Student: The target is proteinase inhibitor I78 from Emericellopsis: MPLINPVQSNPKDSTEEWMNKLMGKTISDSESSATAFSKKDLPEGHRVVGPNTRTTRDINPDRLTISTDEQGIVTNVGFN

The starting binder is a nanobody, numbered sequentially along its chain: DVQLVESGGGLVQAGGSLGLSCAASGTISSINFMGWYRQAPGKQREMVATSNKSKYINYADSAKGRFTISRDNAKNTVYLQMNSLKPEDTAVYYCNYLQMNKYGNFDPYWGQGTQVTVSS

Tutor: All structures and binding outcomes here are computed predictions, not laboratory measurements.

Student: Imagine a mutant that differs from the starting binder only by N52Y. How does its affinity compare?

Tutor: Its predicted affinity is far lower. The binder's Asn52, in CDR2, hydrogen-bonds to the target's Asn20, whereas with tyrosine there is no reliable placement of the binder at all. The ring may be too bulky for a spot that suits a short polar group. The starting design remains the running best.

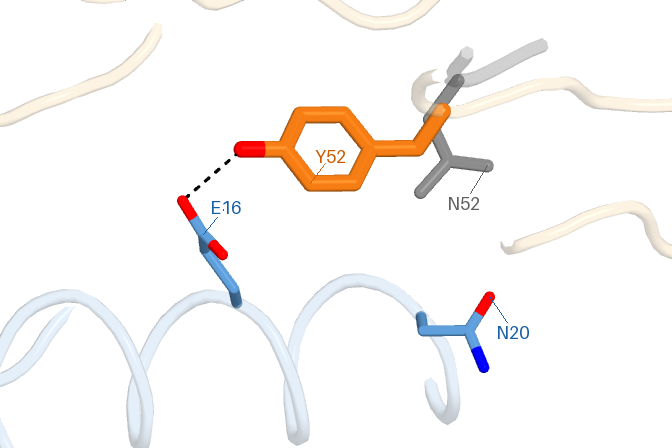
N52Y near the target's Glu16 and Asn20, with the old side chain gray, the new one orange and target residues blue. In every panel, a dashed line is a polar contact in that particular model; the text goes by what most predictions agree on, which may be fewer bonds.

Student: Is G104A, in CDR3, a favourable change?

Tutor: Yes, it is predicted to be favourable. Alanine keeps glycine's backbone hydrogen bond to the target's Thr15 and adds contact with Pro11 and Lys12 of the same helical stretch. The binder's Met100 also comes to rest against the target's Lys12 and Thr15. The added methyl probably fills a small gap and may steady the loop. This mutant becomes the running best.

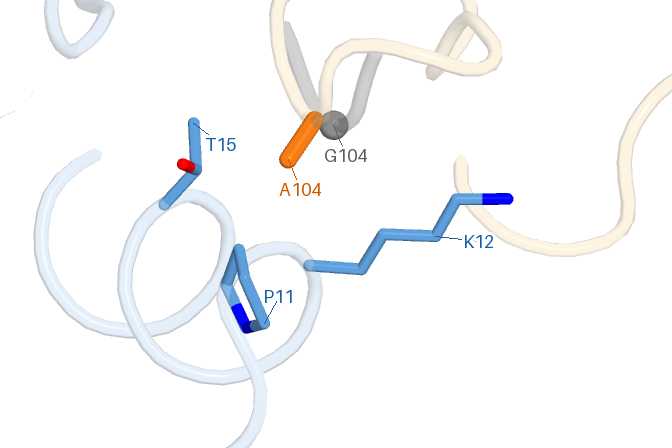
G104A with the target's Pro11, Lys12 and Thr15.

Student: Could M100W weaken the interaction?

Tutor: Yes, the predicted weakening is large. Tryptophan keeps methionine's contacts with the target's Lys12 and Thr15 and also reaches Pro11, but the binder's Ala104 loses Pro11. Other contacts are traded too: the binder's Leu98 leaves the target's Met23, for example, while the binder's Asn105 gains a hydrogen bond to the target's Asn80. The rigid indole may crowd its CDR3 neighbours, so Met100 stays.

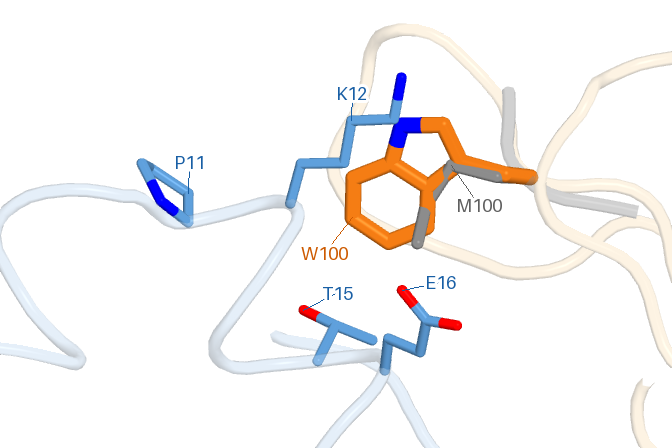
M100W with the target's Pro11, Lys12, Thr15 and Glu16.

Student: How would you characterise the impact of F33Y on the bound state?

Tutor: The modelled bound state is essentially unaltered. In CDR1, the binder's Phe33 lies against the target's Met19 and Asn20. Tyrosine keeps the Met19 contact and hydrogen-bonds to Asn20. That bond may only repay the cost of taking the hydroxyl out of water. The running best keeps phenylalanine.

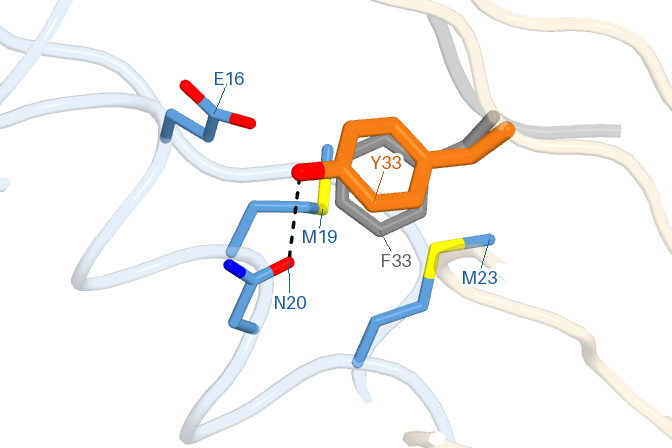
F33Y with the target's Glu16, Met19, Asn20 and Met23.

Student: Suppose the only difference from the running best is I31K. What happens to affinity?

Tutor: Predicted affinity is comparable. The binder's Ile31, also in CDR1, touches the target's Glu16. Lysine lies along the target's Lys12 and Glu16 and forms salt bridges with Asp13 and Glu16. Such pairs often gain little when water competes for the charges, which may apply here. The mutation is not carried forward.

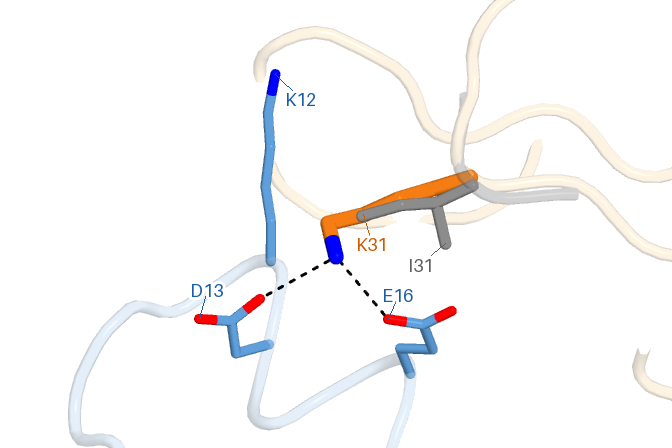
I31K with the target's Lys12, Asp13 and Glu16.

Student: Does N105I favour binding?

Tutor: No, it is predicted to be unfavourable. The binder's Asn105, in CDR3, hydrogen-bonds to the backbone of the target's Phe79, a strand residue. Isoleucine's side chain cannot do that and merely grazes the target's Asn80. A few contacts shift elsewhere, but the missing hydrogen bond is the likeliest cause. Asn105 is retained.

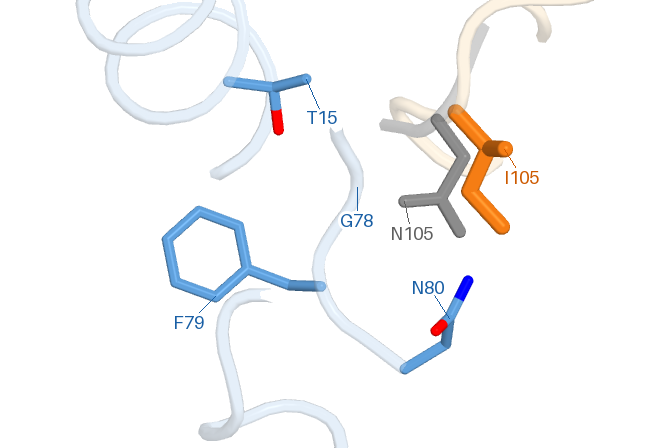
N105I with the target's Thr15, Gly78, Phe79 and Asn80.

Student: Could T50H and F106L together weaken the interaction?

Tutor: Unlikely; the pair is predicted to strengthen it. In CDR2, histidine touches the target's Met23, as threonine did. In CDR3, leucine keeps phenylalanine's contacts with the target's Thr15 and Met19 and its backbone hydrogen bond to Asn76. The binder's Met47 and Leu98 actually lose contact with the target's Ile73 and Met23, respectively. The contacts therefore don't explain the gain, and neither mutation can be credited alone. Both enter the running best.

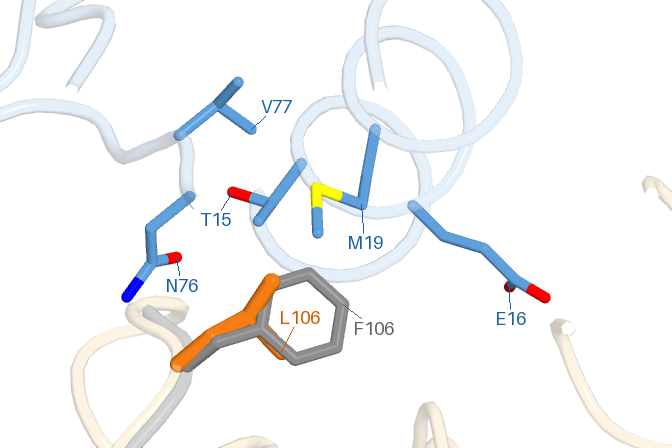
F106L with the target's Thr15, Glu16, Met19, Asn76 and Val77.

Student: What does N101I do to the bound state?

Tutor: It greatly destabilises the modelled complex. The binder's Asn101, in CDR3, only brushes the target's Lys12. Isoleucine makes no consistent contact, and the binder docks differently. So faint a contact cannot account for the loss; perhaps asparagine supports the loop's shape. It stays in the running best.

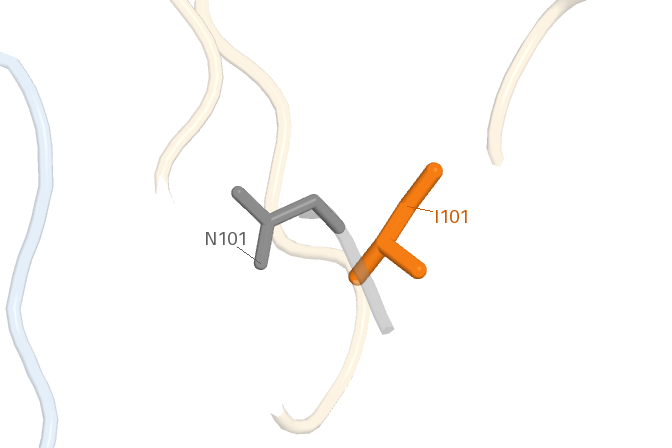
N101I, with the old binder overlaid on the mutant's pose and no target residue near enough to draw.

Student: Picture the running best with just Y56D. How does its affinity compare?

Tutor: It is expected to be lower. The binder's Tyr56, in CDR2, rests against the target's Asn20, which the shorter aspartate hardly reaches. A broad ring probably covers that part of the helix better than a small charged group that prefers water. Tyr56 is kept.

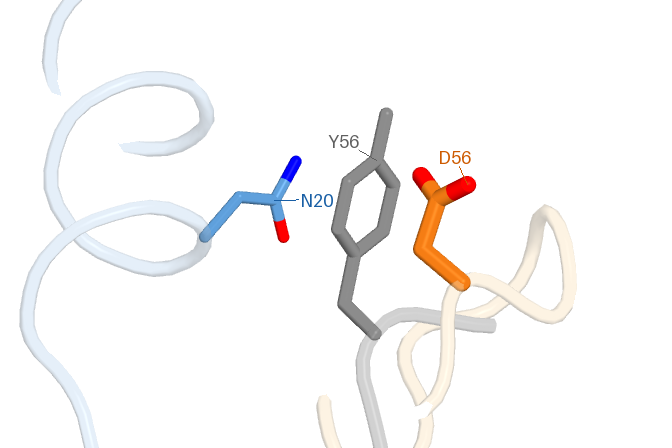
Y56D with the target's Asn20.

Student: Would N52D be favourable for binding?

Tutor: No, it is predicted to be very unfavourable. The binder's Asn52 is only in light contact with the target's Asn20 in the current running best, yet aspartate leaves the binder without a dependable docking position. It is about the same size, but swaps a hydrogen-bond donor for a negative charge, which the target's nearby Glu16 may repel. Taken with the tyrosine mutant, this suggests a need for something small, neutral and polar. Asparagine stays.

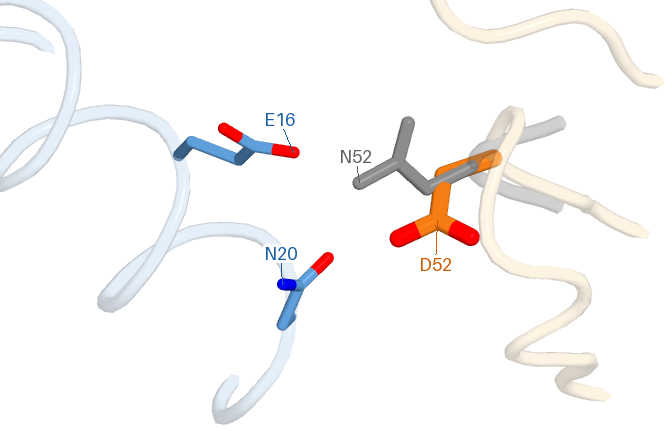
N52D overlaid on the earlier design's pose, with the target's Glu16 and Asn20.

Student: Might combining F33I with N105I weaken the interaction?

Tutor: Yes, the prediction is a severe weakening, with no trustworthy bound arrangement. In the running best, the binder's Phe33 touches the target's Glu16 and Met19, while the binder's Asn105 hydrogen-bonds to the target's Phe79 backbone and Asn80. N105I already hurt on its own in an earlier design. Losing the ring may add to the damage, but F33I is never tested alone. Neither is kept.

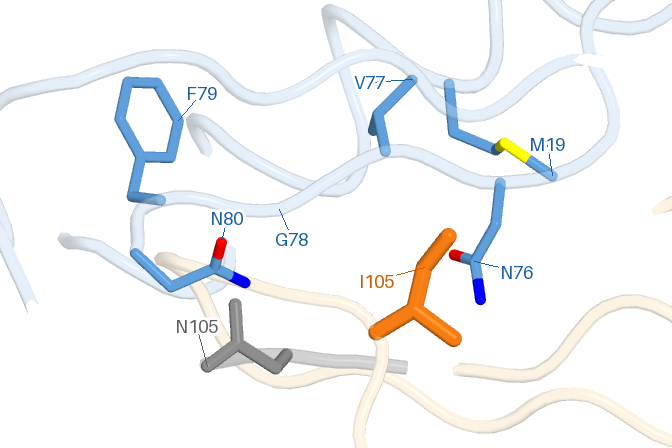
N105I overlaid on the earlier design's pose, with the target's Met19, Asn76, Val77, Gly78, Phe79 and Asn80.

Student: How do I31Y and N101A together affect the bound state?

Tutor: The computed bound state is strongly destabilised. The binder's Ile31 has no lasting target contact at this stage, and tyrosine there meets the target's Glu16 and Met19. Alanine at 101 trades a faint touch on the target's Lys12 for one on Asn76. These contacts belong to a different docking arrangement, however. That echoes N101I, although the blame cannot be divided between the mutations. The running best is unchanged.

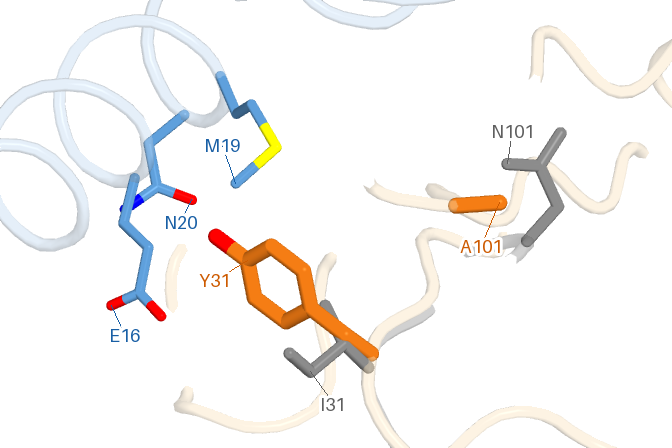
I31Y and N101A, with the old binder overlaid on the mutant's pose, near the target's Glu16, Met19 and Asn20.

Student: Imagine I31N as the sole change. Where does affinity stand?

Tutor: Far lower, by prediction, and the mutant finds no convincing position on the target. Since the binder's Ile31 has no stable contact to lose, the contacts don't explain this. Lysine was tolerated in an earlier design, so polarity alone is a poor explanation. CDR1 may benefit from the hydrocarbon bulk that isoleucine and lysine share. Ile31 remains.

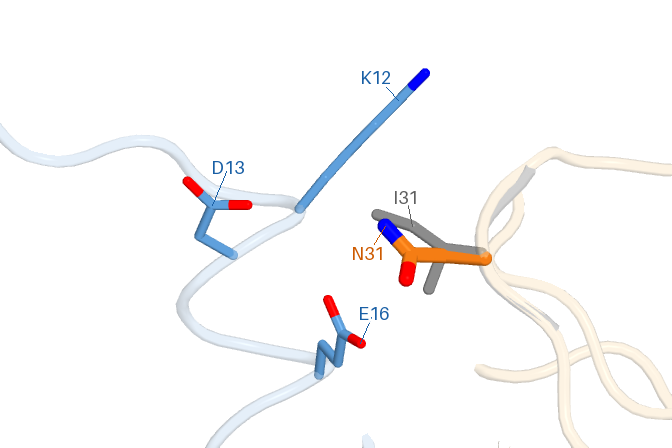
I31N overlaid on the earlier design's pose, with the target's Lys12, Asp13 and Glu16.

Student: Is P108V a favourable mutation?

Tutor: No, it is expected to be strongly unfavourable. The binder's Pro108, late in CDR3, just skims the target's Asn76, and valine makes no regular contact. The binder shifts, and its Phe33 loses the target's Glu16. Proline restricts the backbone, so it plausibly holds the loop in a useful shape. It is retained.

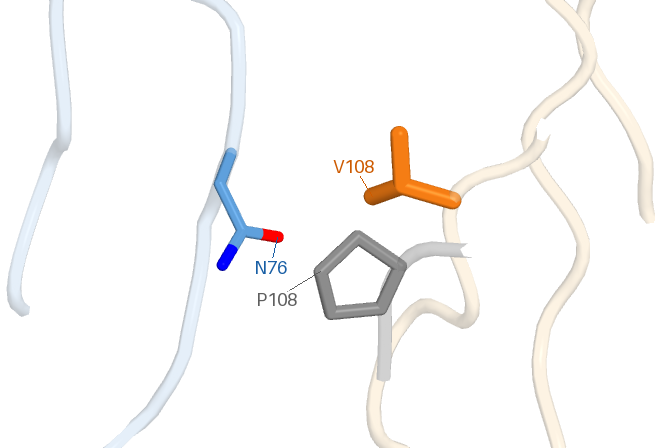
P108V with the target's Asn76.

Student: Could N58V weaken the interaction?

Tutor: Unlikely; the prediction is stronger binding. The binder's Asn58, in CDR2, hydrogen-bonds to the backbone of the target's Met23. Valine gives up that bond and nestles against Met23 instead, and the binder's framework residue Met47 now touches it too. Nonpolar company seems to suit this methionine better than the hydrogen bond did. This mutant becomes the running best.

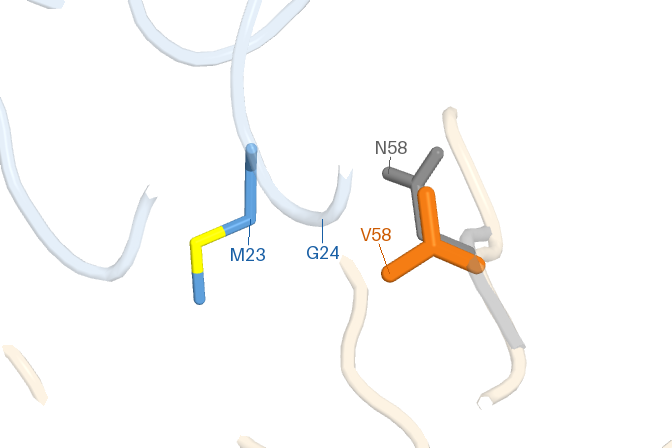
N58V with the target's Met23 and Gly24.

Student: How would you describe the effect of H50Y on the bound state?

Tutor: It is predicted to be destabilised. Tyrosine touches the target's Met23 just as histidine does, but the binder's Met47 loses that residue, and the binder's Asn52 loses a hydrogen bond to the target's Glu16. The larger ring probably displaces its neighbours. His50 stays.

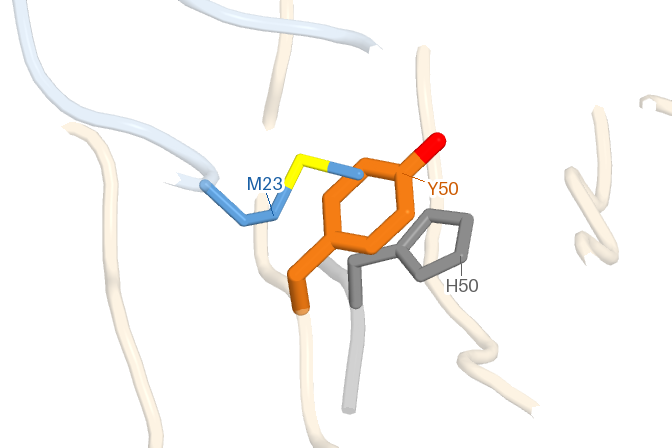
H50Y with the target's Met23.

Student: Which design is best overall?

Tutor: The one carrying T50H, N58V, G104A and F106L. It is predicted to bind far better than the start, with a confidently modelled interface. Its sequence is: DVQLVESGGGLVQAGGSLGLSCAASGTISSINFMGWYRQAPGKQREMVAHSNKSKYIVYADSAKGRFTISRDNAKNTVYLQMNSLKPEDTAVYYCNYLQMNKYANLDPYWGQGTQVTVSS

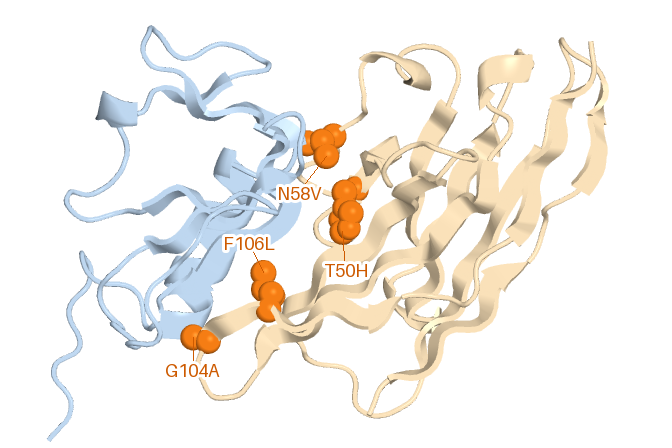
The whole final complex, with the target pale blue, the binder pale orange and side chains that differ from the start as orange spheres.

Student: What does this target want from a binder?

Tutor: The predictions favor close coverage of the target's helical face, from Pro11 to Asn20, and of Met23 just beyond it. On the binder, that means alanine at 104 and flexible methionine at 100 near the start of the helix, leucine at 106 and an aromatic ring at 33 against the target's Met19, and tyrosine at 56 over the target's Asn20. The binder's Met47, His50 and Val58 gather around the target's Met23, though histidine's gain is only seen alongside Leu106.

They also favor neutral hydrogen-bonding side chains at binder positions 52, facing the target's Glu16 and Asn20, and 105, facing the target's Phe79 backbone and Asn80. The backbones of binder residues 104 and 106 bond to the target's Thr15 and Asn76, respectively.

They argue against larger rings at binder positions 50, 52 and 100, aspartate at 52 or 56, and isoleucine at 105. Extra salt bridges from position 31 bring no clear predicted gain. The binder's Ile31, Asn101 and Pro108 also call for caution, since replacing a residue with little target contact can still cost a great deal of predicted affinity.